# Side-chain replacements in a minibinder against a Paenibacillus thioredoxin domain-containing protein

The target was a thioredoxin domain-containing protein from Paenibacillus.

Target sequence: MRKHPAFRRLTMGSVTVIELTEEDLIRKVGEREGEFAVLVYTPLCGTCKLALRMFGIVSEAIPGMAVYQCNINFAPMAVRTWNLTTVPSVLLFNEGQLIDRLNRIQSVDALFRFFKRETNGDT

Starting minibinder: QKMSLSEALKILAKHTGNEKKAKKAEEFFEEDEEDAEEKLRAIFSEEDEEEFELFLSFFFFYRRYLRPQ

A model of the two together, with the target as the first chain:
């Protein structure tokens, strides 16, 4: 108990992943921003912590990819708009459109393969 | 998107917050997959199962997509 591993903080604020509010996410989509990915999560989700780490790792392996995370406990409009029924999930947006989603983040490898498709079939 | 083992381990250490275990795991990243998994598991206790899964997942990712040659 006094040597609980949770005190070895998993930092969500690494230089590679920025937290988005629902308002920021909706604005980015409405402004038709270029390609970006959002990991949707909740703090009490047991598998989300691991997924956030995988997401951060892969984002560094694909330089130039804009990546964000969003706590959907505070994103009810996003939940309705994009039917966000599963966490953790990765949403891939491009120019105002949700172009793909990954509802099972099983490995760094699987996540990497998902990102490589963000160029619309350029593989 | 190829990168050296040293670069890959820096990413792993950064995102796990565990530079010591990332450095220790370096010895195993070039070994056969079966041997590396067993040796990686030995670094982690049962309390560290999620961290072990992340290291193992990263190990396979590095070998499949990042390792030169």

All structures and binding effects described here, however plausible, were computed rather than measured.

## Round 1: H15->E/E53->P

This pair was predicted to diminish binding sharply, and the starting design remained the current lead. Binder H15, in helix 1, had rested against target G56, I57 and E60 and hydrogen-bonded to E60. The variant could not be placed reliably on the target. Glutamate may have repelled target E60, or proline may have distorted binder helix 4.

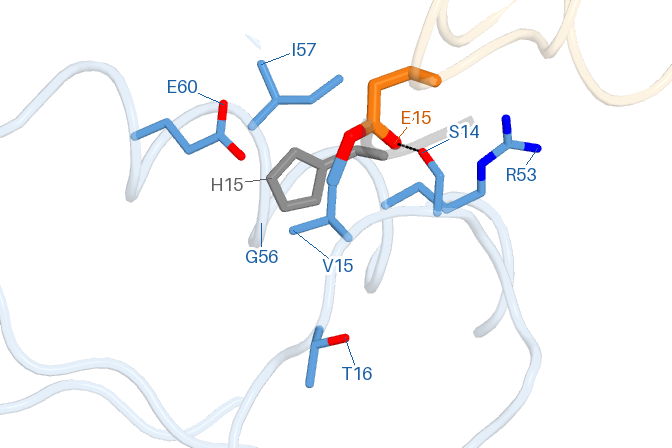
H15->E near target G56, I57 and E60, with the old side chain gray, the new one orange and target residues blue. Dashes in these pictures mark polar contacts in a single prediction; a bond that most other predictions lack is treated as absent in the text.

## Round 2: Q1->S/E47->D

These replacements were predicted to be harmless but unhelpful, and were not kept. Serine at the binder's N-terminus grazed target A61 just as glutamine had, and binder loop position 47 stayed off the interface. Binder M3 picked up contact with target A61, to no evident benefit.

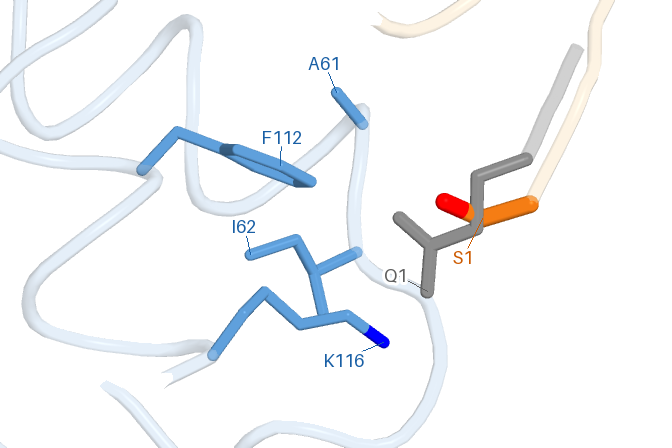
Q1->S near target A61, I62 and F112.

## Round 3: T16->S

Predicted affinity increased, making this variant the current lead. Threonine in binder helix 1 had made no consistent target contact, and serine only brushed target R53. Removing a branching methyl group may have eased the local backbone geometry, but the contacts did not explain the gain.

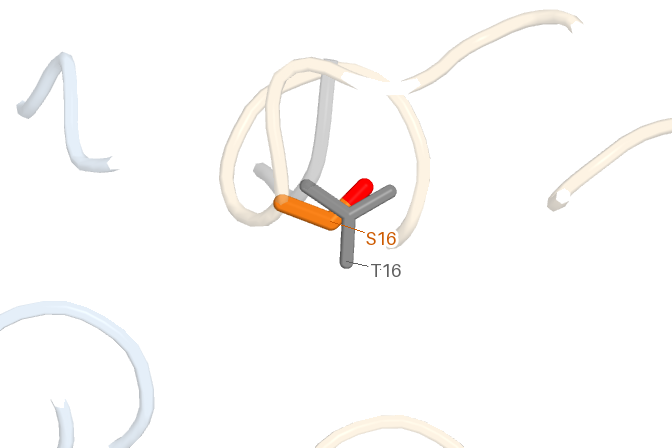
T16->S, with no target residue close enough to draw.

## Round 4: I11->N/R64->Q

The variant came out far behind in the prediction and was dropped. In binder helix 1, asparagine retained isoleucine's contacts with target I57 and E60 and added a hydrogen bond to the I57 backbone. In helix 4, glutamine lost arginine's salt bridge to target D109. The new bond apparently could not offset a more polar neighbor for I57, the missing charge pair, or both.

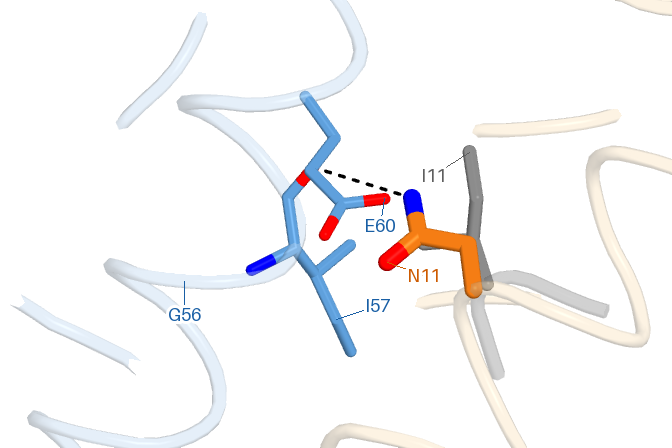
I11->N near target G56, I57 and E60.

## Round 5: G17->F/E51->F

A much weaker binder was expected, so neither replacement was retained. Neither G17, in a binder loop, nor E51, in helix 4, had held a steady target contact, yet the variant had no dependable binding mode. The loop may have needed glycine's flexibility, or either ring may have caused crowding.

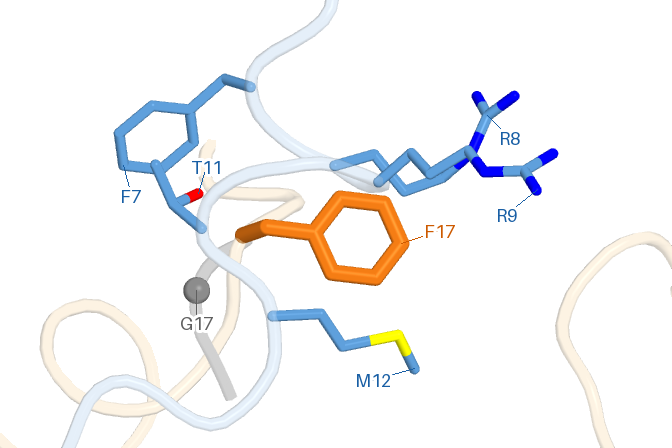
G17->F overlaid on the earlier design's pose, near target F7, R8 and M12.

## Round 6: E19->F/L54->I

Predicted affinity decreased steeply, leaving the current lead in place. Binder position 19, in helix 2, stayed away from the target. Binder L54, in helix 4, had nestled among target L50, R53, M54 and I57, whereas isoleucine reached only L50 and R53. Branching closer to the backbone probably fitted this largely nonpolar patch poorly. A new salt bridge from binder E51 to target R53 did not compensate.

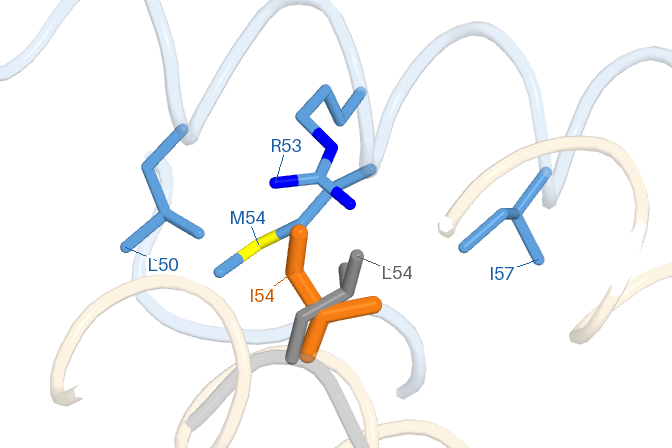
L54->I near target L50, R53, M54 and I57.

## Round 7: M3->I/E53->I

The prediction was essentially unchanged, and the pair was set aside. Binder loop position 3 had no lasting target contact with either side chain. Binder I53 leaned on target L50, which glutamate had only skimmed, but this better hydrophobic match brought no net gain.

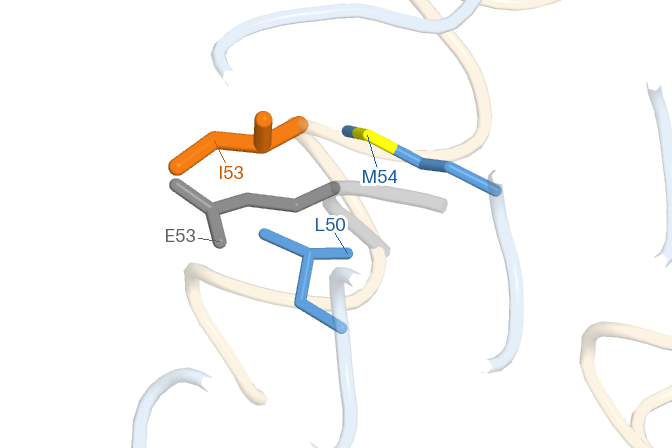
E53->I near target L50 and M54.

## Round 8: F58->W/F61->K

These replacements were predicted to be very harmful and were discarded. In binder helix 4, F58 had touched target I57, while F61 had contacted target I57, A61, V108, D109 and F112. No reliable complex emerged. Lysine likely suited that mostly hydrophobic surface badly, though tryptophan may also have been too large.

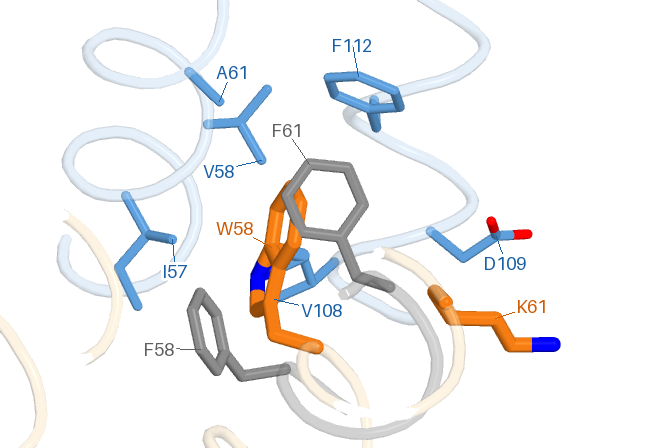
F58->W/F61->K near target I57, A61, V108 and F112.

## Round 9: E51->R

This single replacement was predicted to diminish binding greatly and was rejected. Binder E51 had no stable target contact, yet arginine left the binding mode uncertain. Target R53 and R8 lay nearby, so a long, positive side chain plausibly met repulsion or crowding.

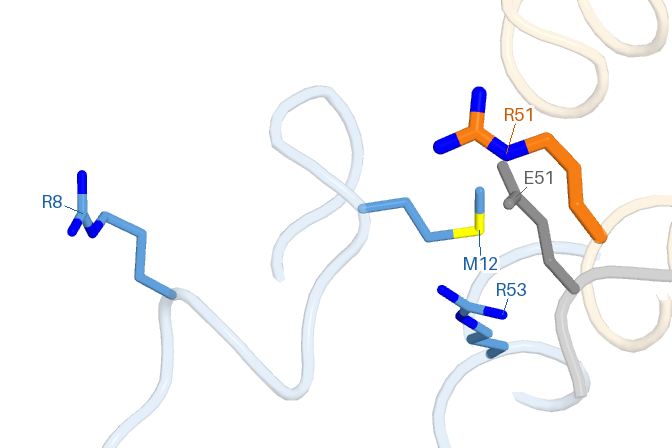
E51->R near target R8, M12 and R53.

## Round 10: F61->L/Y65->A

The design fell well behind the current lead in the prediction and was abandoned. Binder F61 had covered the patch around target V108 and F112, with Y65 lying against target D109 and F112 one helical turn along. Without both rings, the binder found no convincing placement. Lost aromatic surface was a likely cause, though neither position could be singled out.

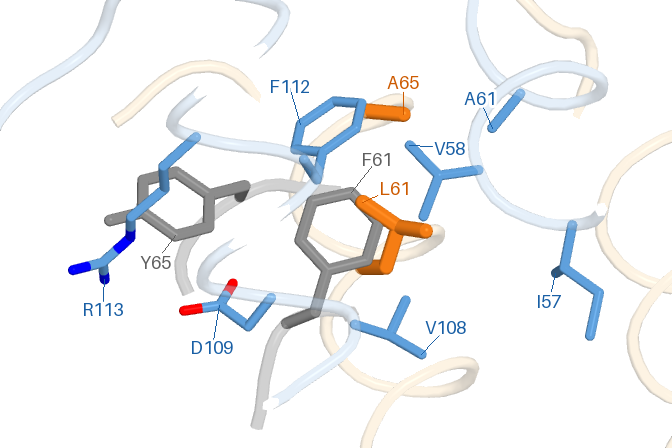
F61->L/Y65->A near target V108, D109 and F112.

## Round 11: I11->G/F61->H

This variant was expected to be a far weaker binder and was not carried forward. Glycine removed the binder side chain that had met target I57 and E60, and can also destabilize a helix. Histidine offered a smaller, more polar ring to the patch around target V108. Either could have explained why no trustworthy complex was modelled.

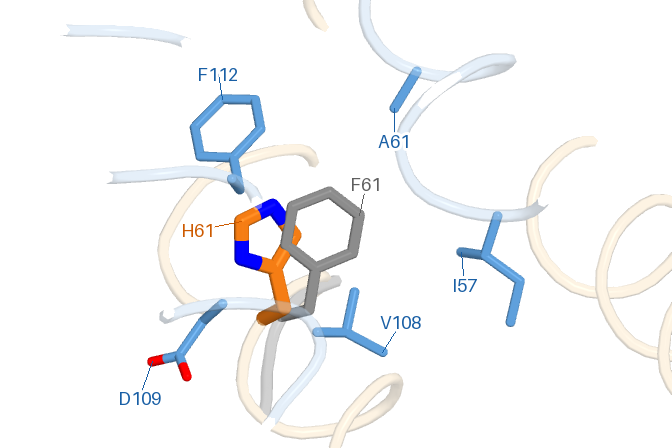
F61->H overlaid on the earlier design's pose, near target A61, V108 and F112.

## Round 12: E19->L/E51->T

Predicted affinity held about level, so the current lead stayed. Binder L19 remained off the interface, T51 grazed target R53, and binder H15 gained contact with target T16. Position 51 evidently did not need a negative charge, suggesting that round 9 reflected what arginine introduced.

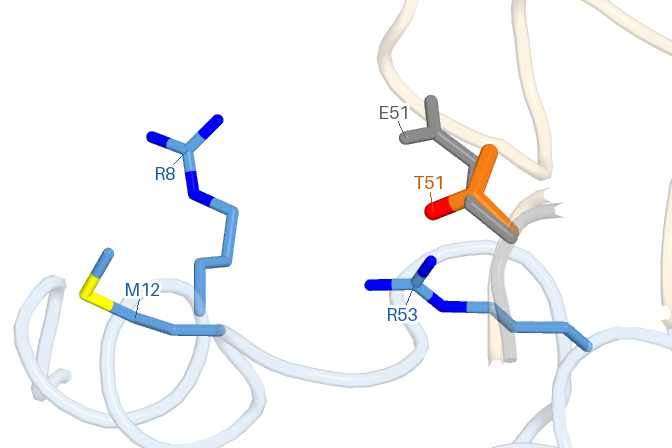
E51->T near target R8, M12 and R53.

## Round 13: H15->Y/E53->I

The pair was predicted to boost binding and became the current lead. Binder Y15 kept histidine's contacts with target G56 and I57 and its hydrogen bond to E60. It lost a bond to the G56 backbone, but gained one to target T16 and another from its own backbone to target R53. Binder I53 again rested on target L50.

Because E53->I had brought no gain alongside M3->I, the tyrosine, with its larger ring and far-reaching hydroxyl, was the likelier contributor. It was never tested alone, however.

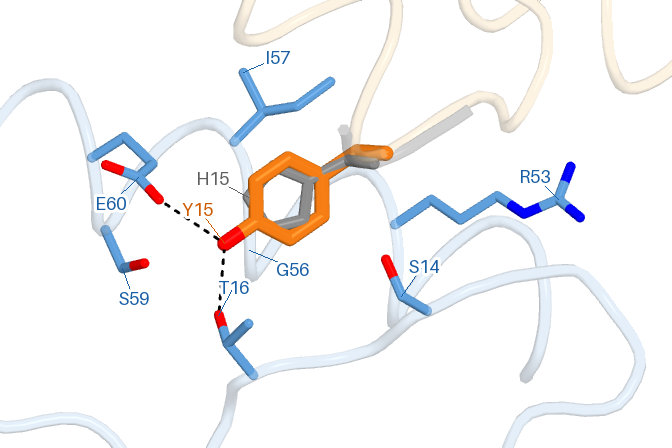
H15->Y near target T16, R53, G56, I57 and E60.

## Round 14: S57->A/F61->S

Predicted affinity decreased drastically, and both replacements were dropped. Binder S57 had sat against target S107 and V108 and hydrogen-bonded to the V108 backbone, which an alanine side chain cannot do. Serine at binder position 61 removed the ring that had met target A61, V108 and F112. The variant had no credible placement, perhaps because it lost both anchors together.

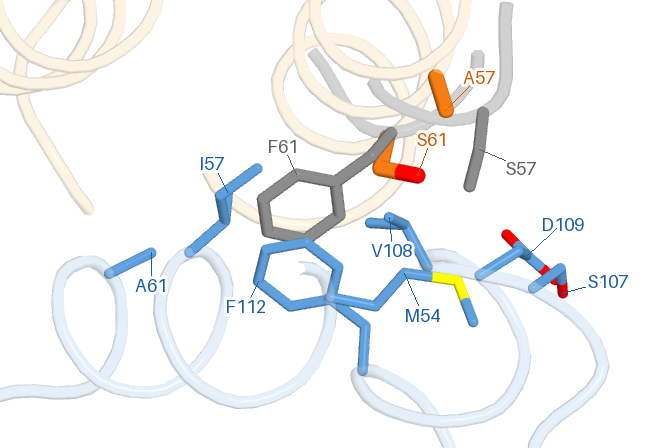
S57->A/F61->S near target A61, S107, V108 and F112.

## Round 15: E50->D/E51->Q

This variant came out ahead in the prediction and took over as the current lead. In binder helix 4, the shorter D50 settled against target L50, where glutamate had only brushed G46 and L50. Neutral Q51 lightly touched target R53, and the backbone of binder S16 gained a hydrogen bond to that arginine. The fit around R53 may have improved, but neither replacement could be credited alone.

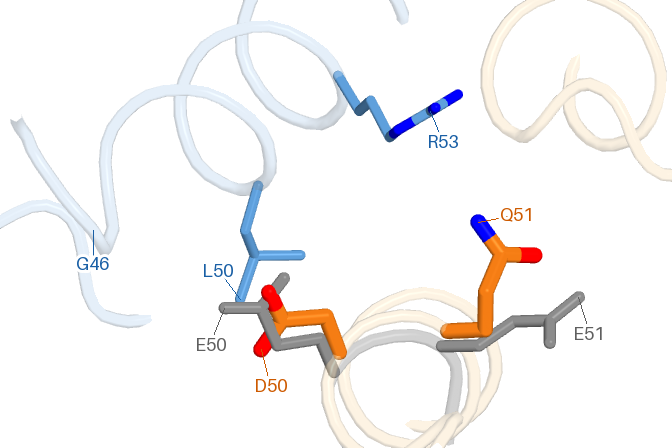
E50->D/E51->Q near target G46, L50 and R53.

## Round 16: Q1->N/F28->Y

These replacements were predicted to be neutral and were not adopted. Binder N1 lost glutamine's faint contact with target A61, and position 28, in helix 2, stayed clear of the target. Both sites appeared peripheral.

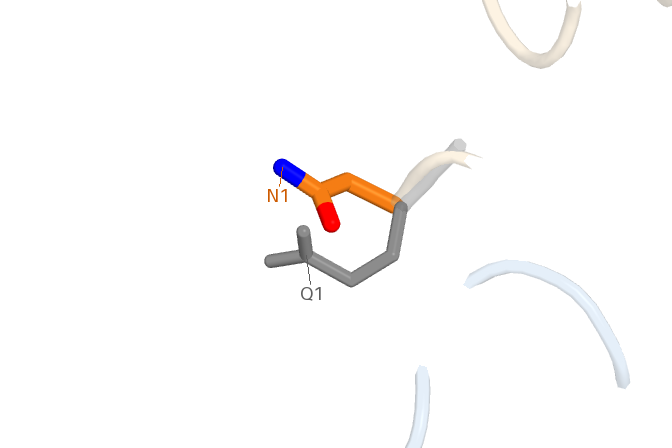
Q1->N, with no target residue close enough to draw.

## Round 17: D50->W/L54->S

The pair was predicted to be severely harmful, and the current lead stood. Binder D50 had touched target L50, while L54 had filled the patch formed by target L50, R53, M54 and I57. The variant could not be positioned with confidence. Small, polar serine probably left that patch uncovered, and tryptophan may have crowded its edge.

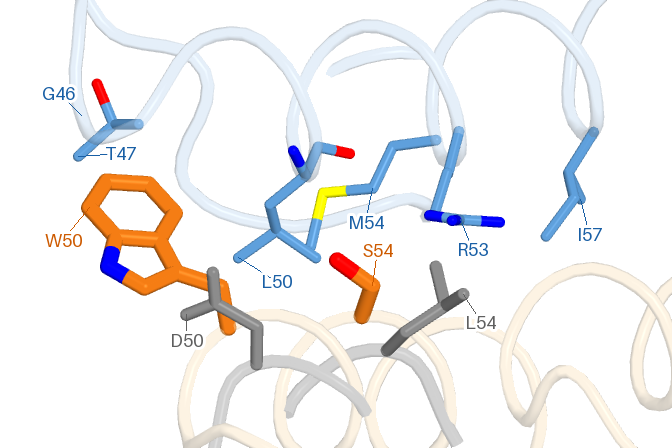
D50->W/L54->S overlaid on the earlier design's pose, near target L50, R53, M54 and I57.

## What the predictions favored

The best design came from round 15 and carried H15->Y/T16->S/E50->D/E51->Q/E53->I. It was expected to be a much stronger binder than the starting design, and its interface was modelled with confidence.

Final minibinder: QKMSLSEALKILAKYSGNEKKAKKAEEFFEEDEEDAEEKLRAIFSEEDEDQFILFLSFFFFYRRYLRPQ

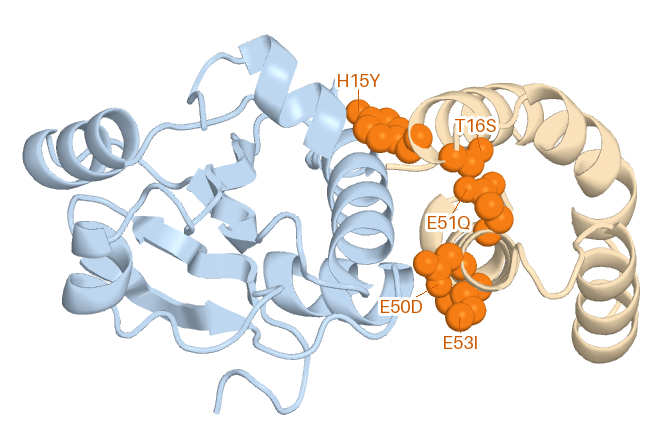
The whole final complex, with the target pale blue, the binder pale orange and side chains that differ from the start as orange spheres.

The predictions favored hydrophobic coverage from binder helix 4: leucine at 54 against target L50, M54 and I57, phenylalanine at 58 against I57, and aromatic rings at 61 and 65 around target F112. Binder S57 supplied a hydrogen bond to the target V108 backbone, while R64 and Y65 gave target D109 a positive charge and a hydroxyl.

In binder helix 1, they favored nonpolar I11 beside target I57, a tyrosine at 15 able to bond to target E60, and a small serine at 16. Binder K14 formed a salt bridge with E60 but was never varied. Near target L50 and R53, the preferred binder combination was a short D50, a modest, neutral Q51 and a nonpolar I53.

The clearest thing to avoid was arginine at binder position 51. Every variant that replaced binder I11, L54 or F61 also fared much worse in the prediction, as did those with proline in helix 4 or phenylalanine in place of G17, although each of these carried a second replacement that may have shared the blame.